A two-helix minibinder against the UPF0235 protein EKL02_04625

A histidine on a strand, just before a short loop, was the landmark of this site on EKL02_04625, a UPF0235 protein from Burkholderiales. Around it lay arginines, glutamine and leucine. Every structure and verdict here came from computation, and no affinity was measured.

Target sequence: MSRKEGKPATACLRLQVQVMPNAKRTGVAGMHGDALKIRLQAQPVEGKANEALVRFVADALALPKSAVAVSHGATSRRKLLEIVAPGMTTESVREALLARANAE

Starting binder: GLEEAKEVLRAYTAFEKRVNRALDRILARGGVSEETEEMIFAIEDSLFSVALFLIERRDEVARRENQ

Modelled complex:
């Protein structure tokens, strides 16, 4: 009775980020190893940094906020994001976000 | 099994949080050398890498148990 076909979780990308809170402007700051560095204006308290991160990434990729979630590292500078972005790869997502740093 | 993989990840995540909090308190006090600061960040990076391995292991076990 249950359908096993079409589990769209396979379109979920995992993106490593390193967050730099208390910045004057939110933006992409380059790479640190495999992690994309992101400056956030948000204070590093409770869930504010995570909310700002999700909003920034979703906006930058033209996705709804529900497509982006912090799956690990909620209380850490190093975070893992899960992103539902059909038609993209982790590499193309990284490139799109880095391109925004250059356009600033 | 899956329950064991979940338990390991849960225990590791609690450990990771405790270590990261302690290291962040050291940084917040100030007075650490740039070398010490870099070592602290490297430790946090290493802890994160272990977490990624455990997350992938849990997911792999979950897929096998769904077979």
């Amino acid at each position: 009775m249950s359908r096993k076909e079409g589990k769209p979780a396979t379109a979920c990308l995992r993106l490593q980020v390193q967050v730099m809170p208390n910045a004057k402007r939110t933006g992409v700051a380059g790479m640190h190893g495999d992690a994309l560095k992101i400056r956030l204006q948000a204070q590093p308290v409770e869930g504010k940094a995570n909310e700002a991160l999700v909003r920034f990434v979703a906006d930058a990729l033209a996705l709804p906020k529900s497509a982006v979630a912090v799956s690990h590292g909620a209380t850490s500078r190093r975070k893992l994001l899960e992103i539902v972005a059909p038609g993209m790869t982790t590499e193309s997502v990284r490139e799109a976000l880095l391109a925004r740093a250059n356009a600033e | 099994g899956l329950e064991e993989a979940k338990e390991v990840l849960r225990a590791y995540t609690a450990f990771e949080k405790r270590v990261n909090r302690a290291l962040d308190r050291i940084l917040a006090r100030g007075g650490v050398s740039e070398e010490t600061e870099e070592m602290i960040f490297a430790i946090e990076d290493s802890l994160f890498s272990v977490a990624l391995f455990l997350i992938e292991r849990r997911d792999e076990v979950a897929r096998r148990e769904n077979q």

That histidine, target H72, initially met binder T13, E16, F48, A51 and I55. Binder F48 also lay against target Q16, R78, K79 and L80, while binder E44, D45 and D59 formed salt bridges with target R77, R78 and R14, respectively. Each mutant changed only the binder and was built from the running best, initially this starting design.

Introducing D to E at position 24, D to E at 45 and A to Y at 51 brought a decline in predicted binding. The longer E45 kept the salt bridge to target R78 but lost the hydrogen bond to target H32, suggesting that aspartate's reach fitted better. Binder Y51 still met target H72, and position 24 had no steady partner either way.

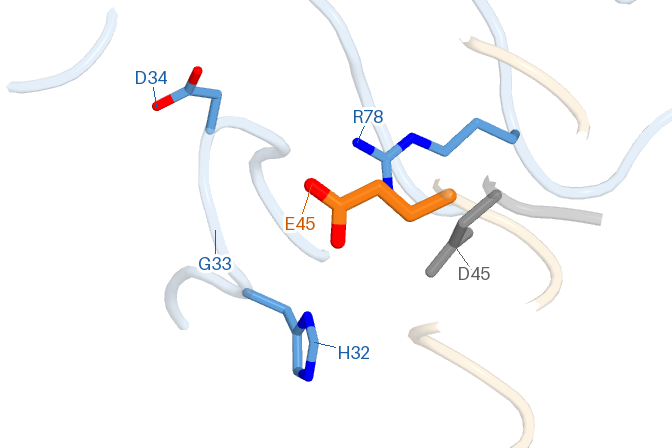
D to E at position 45 near target H32 and R78, with the old side chain gray, the new orange and target residues blue. Each close-up shows one of several predicted models, with close polar atoms joined by dashes; the description keeps to bonds found in a majority of the models.

Once E to R at position 16, K to L at 17, E to K at 44 and A to I at 51 were made, the predicted grip was far looser. No reliable placement emerged. Binder E16 had hydrogen-bonded to target H72, and reversing the charge at 44 probably turned attraction to target R77 into repulsion.

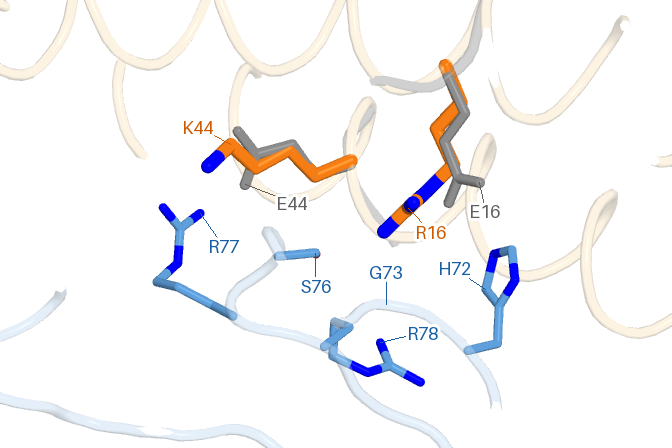
E to R at position 16 and E to K at 44, overlaid on the earlier pose, with target H72 and R77.

The mutant with L to V at position 27, F to I at 41, E to Q at 44 and I to L at 55 was set against the running best, and its modelled binding was inferior. Its position was uncertain. Binder F41 and E44 had both engaged target R77, so removing the ring and the charge may have released that arginine.

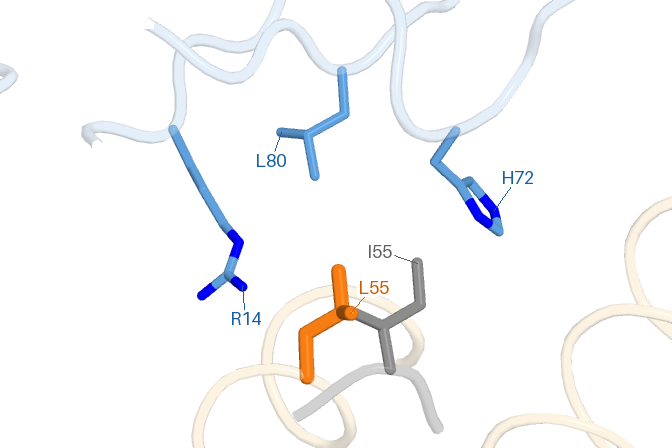
I to L at position 55, with target R14, H72 and L80.

Introducing E to I at position 16, K to F at 17, L to F at 27 and F to L at 48 gave a steep fall in predicted binding. The complex was left undefined. Leucine perhaps could not cover the patch under binder F48, and isoleucine could not supply the hydrogen bond to target H72.

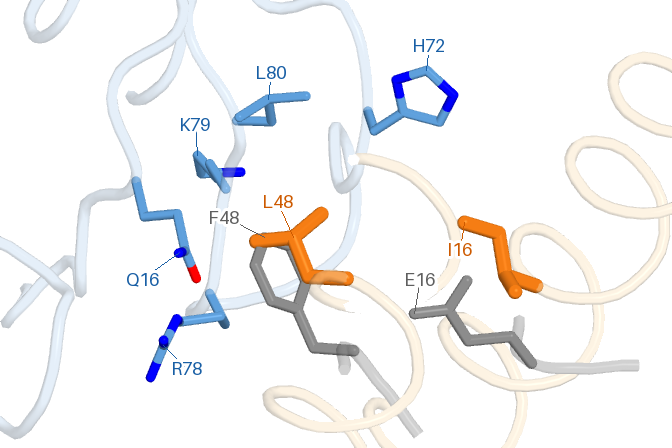
F to L at position 48 and E to I at 16, with target Q16, H72 and L80.

With D to H at position 45, F to W at 48 and D to E at 59, the binder was expected to hold more loosely. No dependable geometry resulted. Histidine gave up the negative charge facing target R78, and tryptophan may have been too bulky.

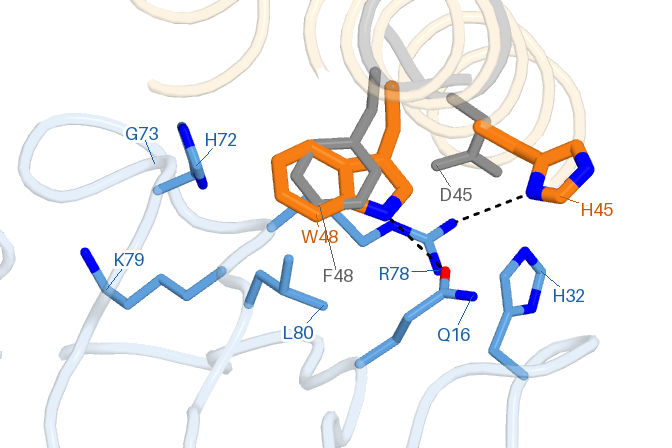
F to W at position 48 and D to H at 45, with target H32, R78 and L80.

The mutant carrying F to L at position 48, A to P at 51, R to E at 58 and D to G at 59 proved far inferior in computed binding. Its placement was unresolved. Proline likely disrupted the second helix beside target H72, and glycine could not bridge to target R14.

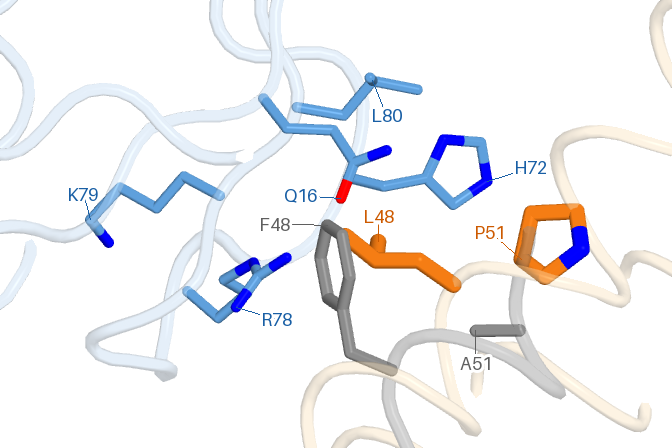
F to L at position 48 and A to P at 51, with target H72 and L80.

Introducing N to S at position 20, F to E at 41, V to M at 50 and D to E at 59 improved predicted binding. Binder S20 rested on target S76, which asparagine had only grazed. Position 41 exchanged packing on target R77 for a hydrogen bond to target Q18 and contact with H32. Binder E59 preserved the bridge to target R14, M50 had no steady partner, and F48 left target H72. No single mutation could claim the gain, and all were carried into the new running best.

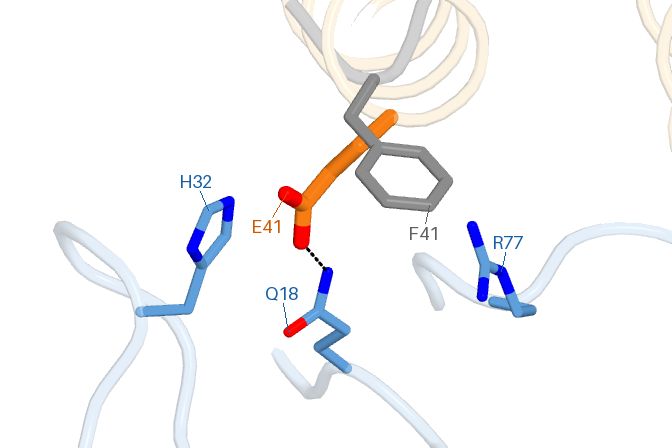
F to E at position 41, with target Q18, H32 and R77.

Once R to K at position 21, E to M at 44, F to Y at 48 and L to F at 52 were made, the modelled grip weakened sharply. The binder found no clear seat. Methionine could not pair with target R77, and larger side chains at 48 and 52 may have crowded target L80. Binder R21 had also bridged to target E46.

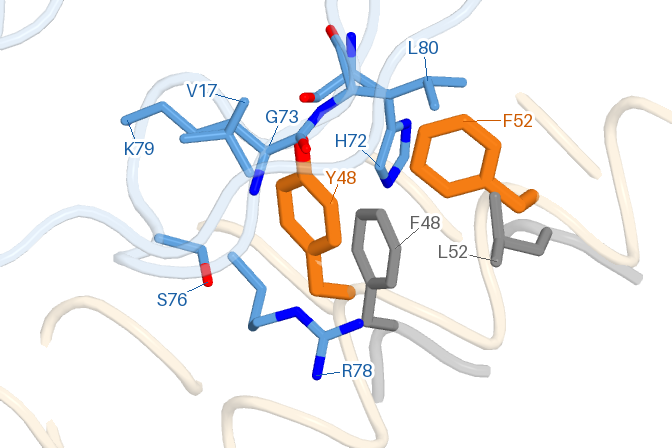
F to Y at position 48 and L to F at 52, overlaid on the earlier pose, with target H72, K79 and L80.

Against the running best, the mutant with S to M at position 20, L to F at 27, F to I at 48 and A to E at 51 had much poorer predicted binding. Its orientation was unreliable. Plausibly, isoleucine lacked the flat face of binder F48, and methionine needed more room beside target S76.

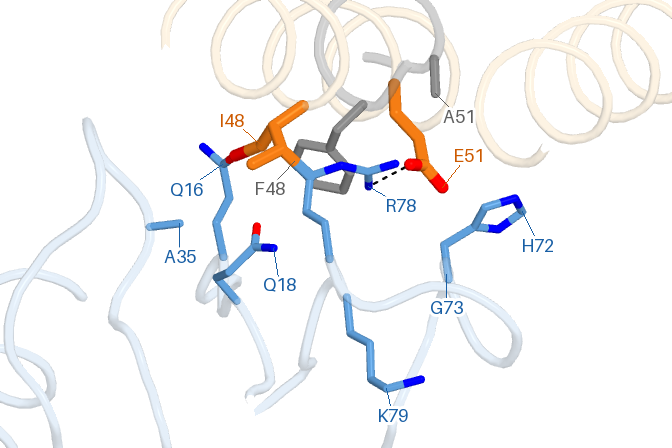
F to I at position 48 and A to E at 51, with target Q16, H72 and R78.

Introducing E to I at position 41, D to P at 45, F to Y at 48 and A to S at 51 caused a large decline in computed binding. No trustworthy complex formed. The side chains serving target Q18, H32 and R78 were replaced together, and proline probably strained the helix.

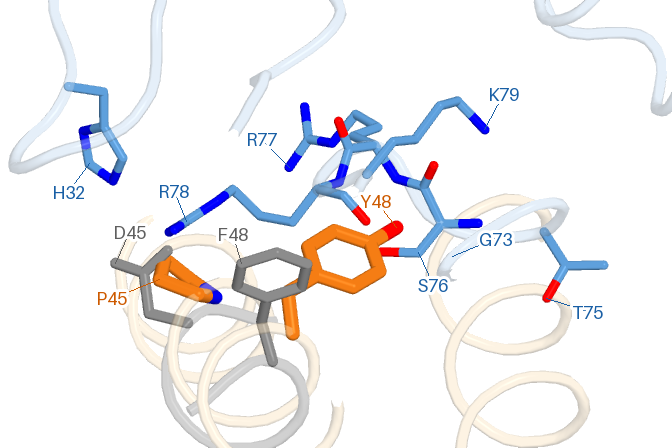
F to Y at position 48 and D to P at 45, overlaid on the earlier pose, with target H32 and R78.

Once D to N at position 24, A to T at 51 and R to E at 64 were made, the predicted grip was far tighter. Binder D24 had only brushed target T75, whereas N24 hydrogen-bonded to its backbone; an amide can donate such a bond as well as accept one. Binder S20 and R21 also settled on target T75, while binder T13 and E16 left target H72. Binder T51 stayed against that histidine, and position 64 remained without steady contact. The first helix's shift toward the loop may explain the gain, though no mutation was isolated. This became the running best.

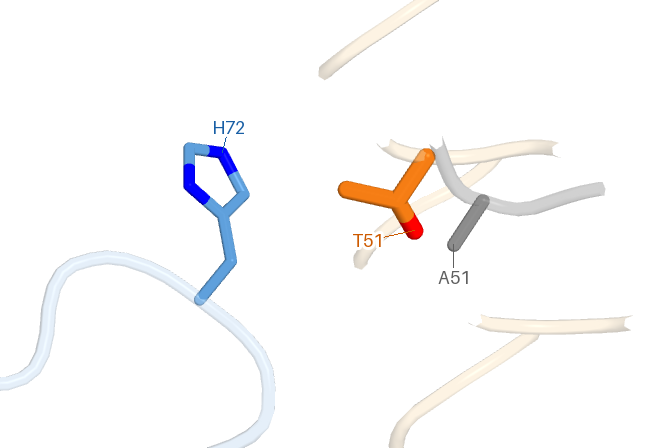
A to T at position 51, with target H72.

The mutant with E to D at position 37, E to Q at 44 and E to Q at 59 was markedly inferior in modelled binding. Binder D37 still bridged to target R77, but Q44 offered it only a hydrogen bond, and Q59 scarcely reached target R14. Since glutamine nearly matches glutamate in shape, lost charge was the likely cause.

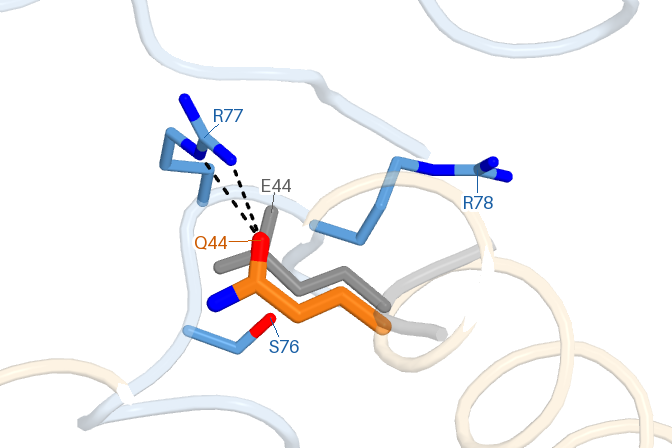
E to Q at position 44, with target S76, R77 and R78.

Introducing A to E at position 14, R to K at 58 and A to E at 62 produced no real shift in predicted binding. Binder R58 had sat near the like-charged target R14, and K58 did not, without evident benefit. The other two positions never held the target steadily.

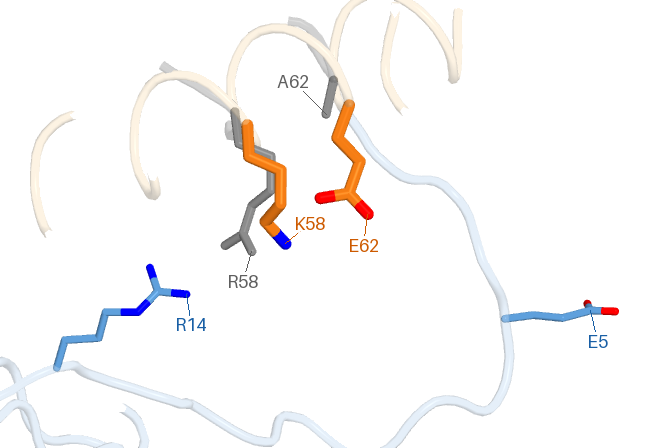
R to K at position 58 and A to E at 62, with target E5 and R14.

With Y to H at position 12, S to T at 20, E to F at 41 and E to D at 59, the expected grip was about as tight as before. Binder T20 added a hydrogen bond to target T75, F41 packed on target Q18 instead of hydrogen-bonding, and D59 retained the bridge to target R14. Position 12 stayed uninvolved. Binder K17 left target T75, and binder D45 lost its bond to target H32, so gains and losses may have cancelled.

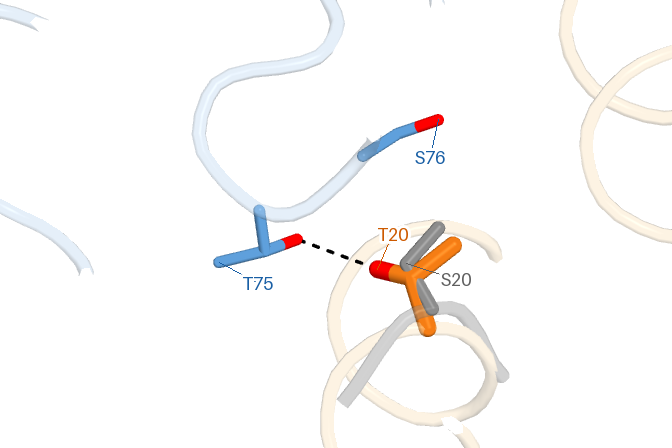
S to T at position 20, with target T75 and S76.

The mutant bearing T to V at position 36, S to R at 46 and R to K at 58 was practically indistinguishable from the running best in computed binding. None of the new side chains engaged the target steadily, and easing the like-charge approach to target R14 again brought no apparent reward.

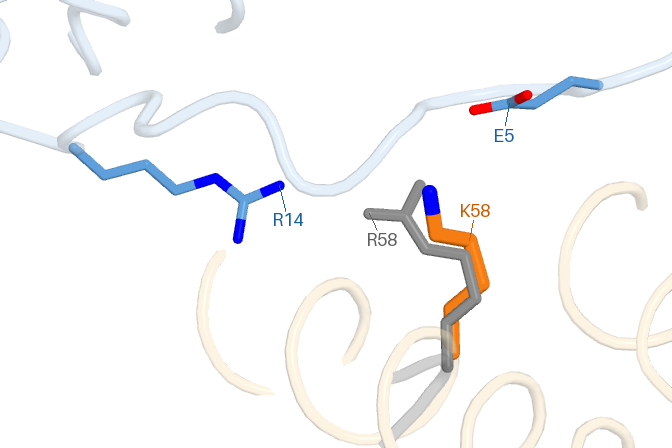
R to K at position 58, with target E5 and R14.

Introducing E to S at position 44, S to M at 46 and R to Y at 58 sharply reduced predicted binding. The docking was uncertain. Of the replaced residues, only binder E44 had made favorable contacts, so the likeliest culprit was a serine too short and uncharged to hold target R77.

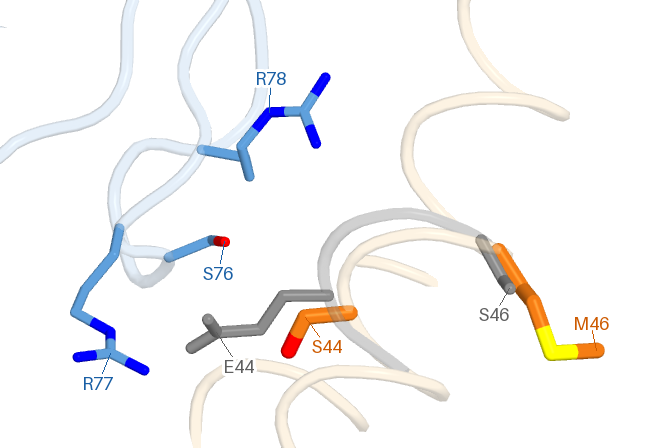
E to S at position 44 and S to M at 46, with target R77 and R78.

Once L to M at position 9, I to S at 55 and R to Y at 58 were made, the modelled grip was much looser. Binder S55 hydrogen-bonded to target R14 but abandoned isoleucine's packing on target H72, apparently a poor trade. Binder M9 and Y58 found no steady partners, and binder R21 slipped off target T75.

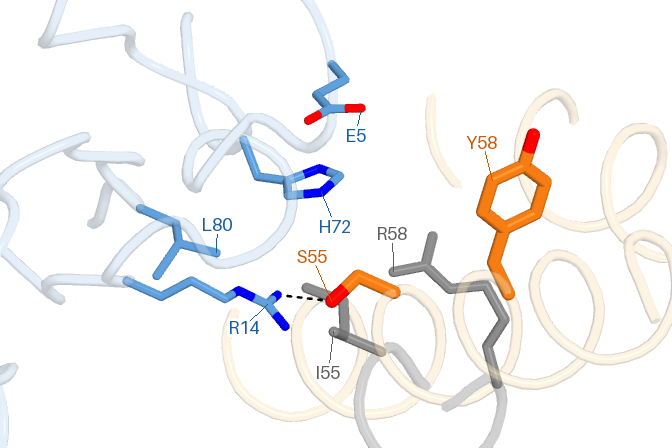
I to S at position 55 and R to Y at 58, with target R14 and H72.

The mutant with K to T at position 17, S to T at 20, F to H at 48 and L to S at 52 was inferior in predicted binding. Binder T17 kept contact with target T75, and T20 added hydrogen bonds there. However, binder H48 lost target K79 and L80, while S52 lost L80 and only grazed Q16. Uncovering that leucine probably outweighed the new bonds.

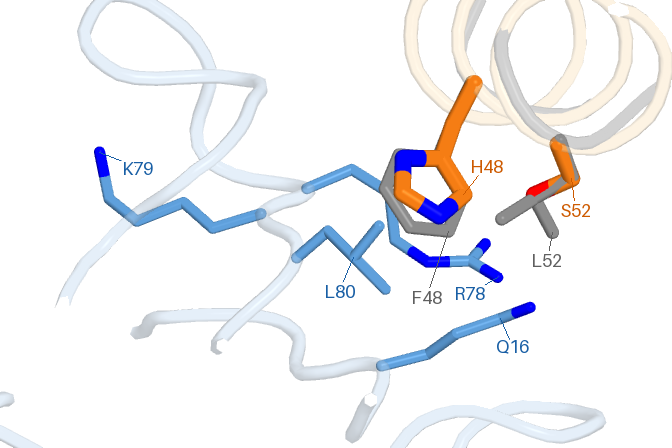
F to H at position 48 and L to S at 52, with target Q16, K79 and L80.

The best design overall therefore carried S20, N24, E41, M50, T51, E59 and E64. Its predicted binding was far better than the start's, with a confidently modelled interface.

Final binder: GLEEAKEVLRAYTAFEKRVSRALNRILARGGVSEETEEMIEAIEDSLFSMTLFLIERREEVAREENQ

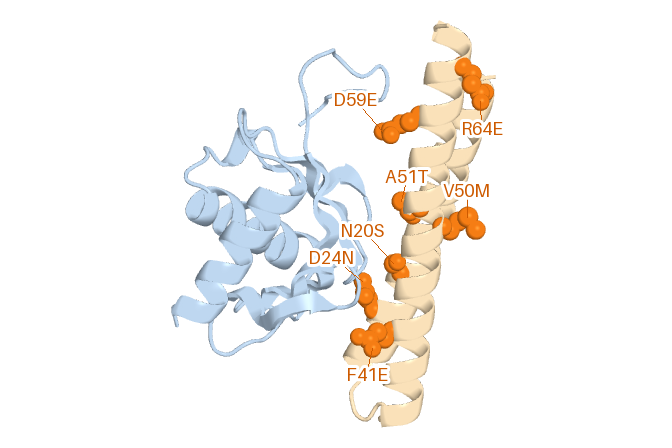
The final complex, with the target pale blue, the binder pale orange and side chains differing from the start as orange spheres.

For this target, the predictions favored a hydrophobic center ringed by acids. Binder F48 and L52 covered target Q16 and L80, with I55 and T51 against target H72. Every mutant replacing F48 fared worse, although always alongside other mutations. Binder E37 and E44 paired with target R77, D45 with target R78 and H32, and either acid at 59 with target R14. On the first helix, the predictions favored serine or threonine at 20 and asparagine at 24 against the target's T75 loop, with binder R21 bridging to target E46. Position 41 accepted glutamate or phenylalanine, and lysine could replace arginine at 58. The predictions argued against neutralizing or reversing the acids at 44, 45 and 59, putting small polar residues at 52 or 55, and placing proline in the second helix.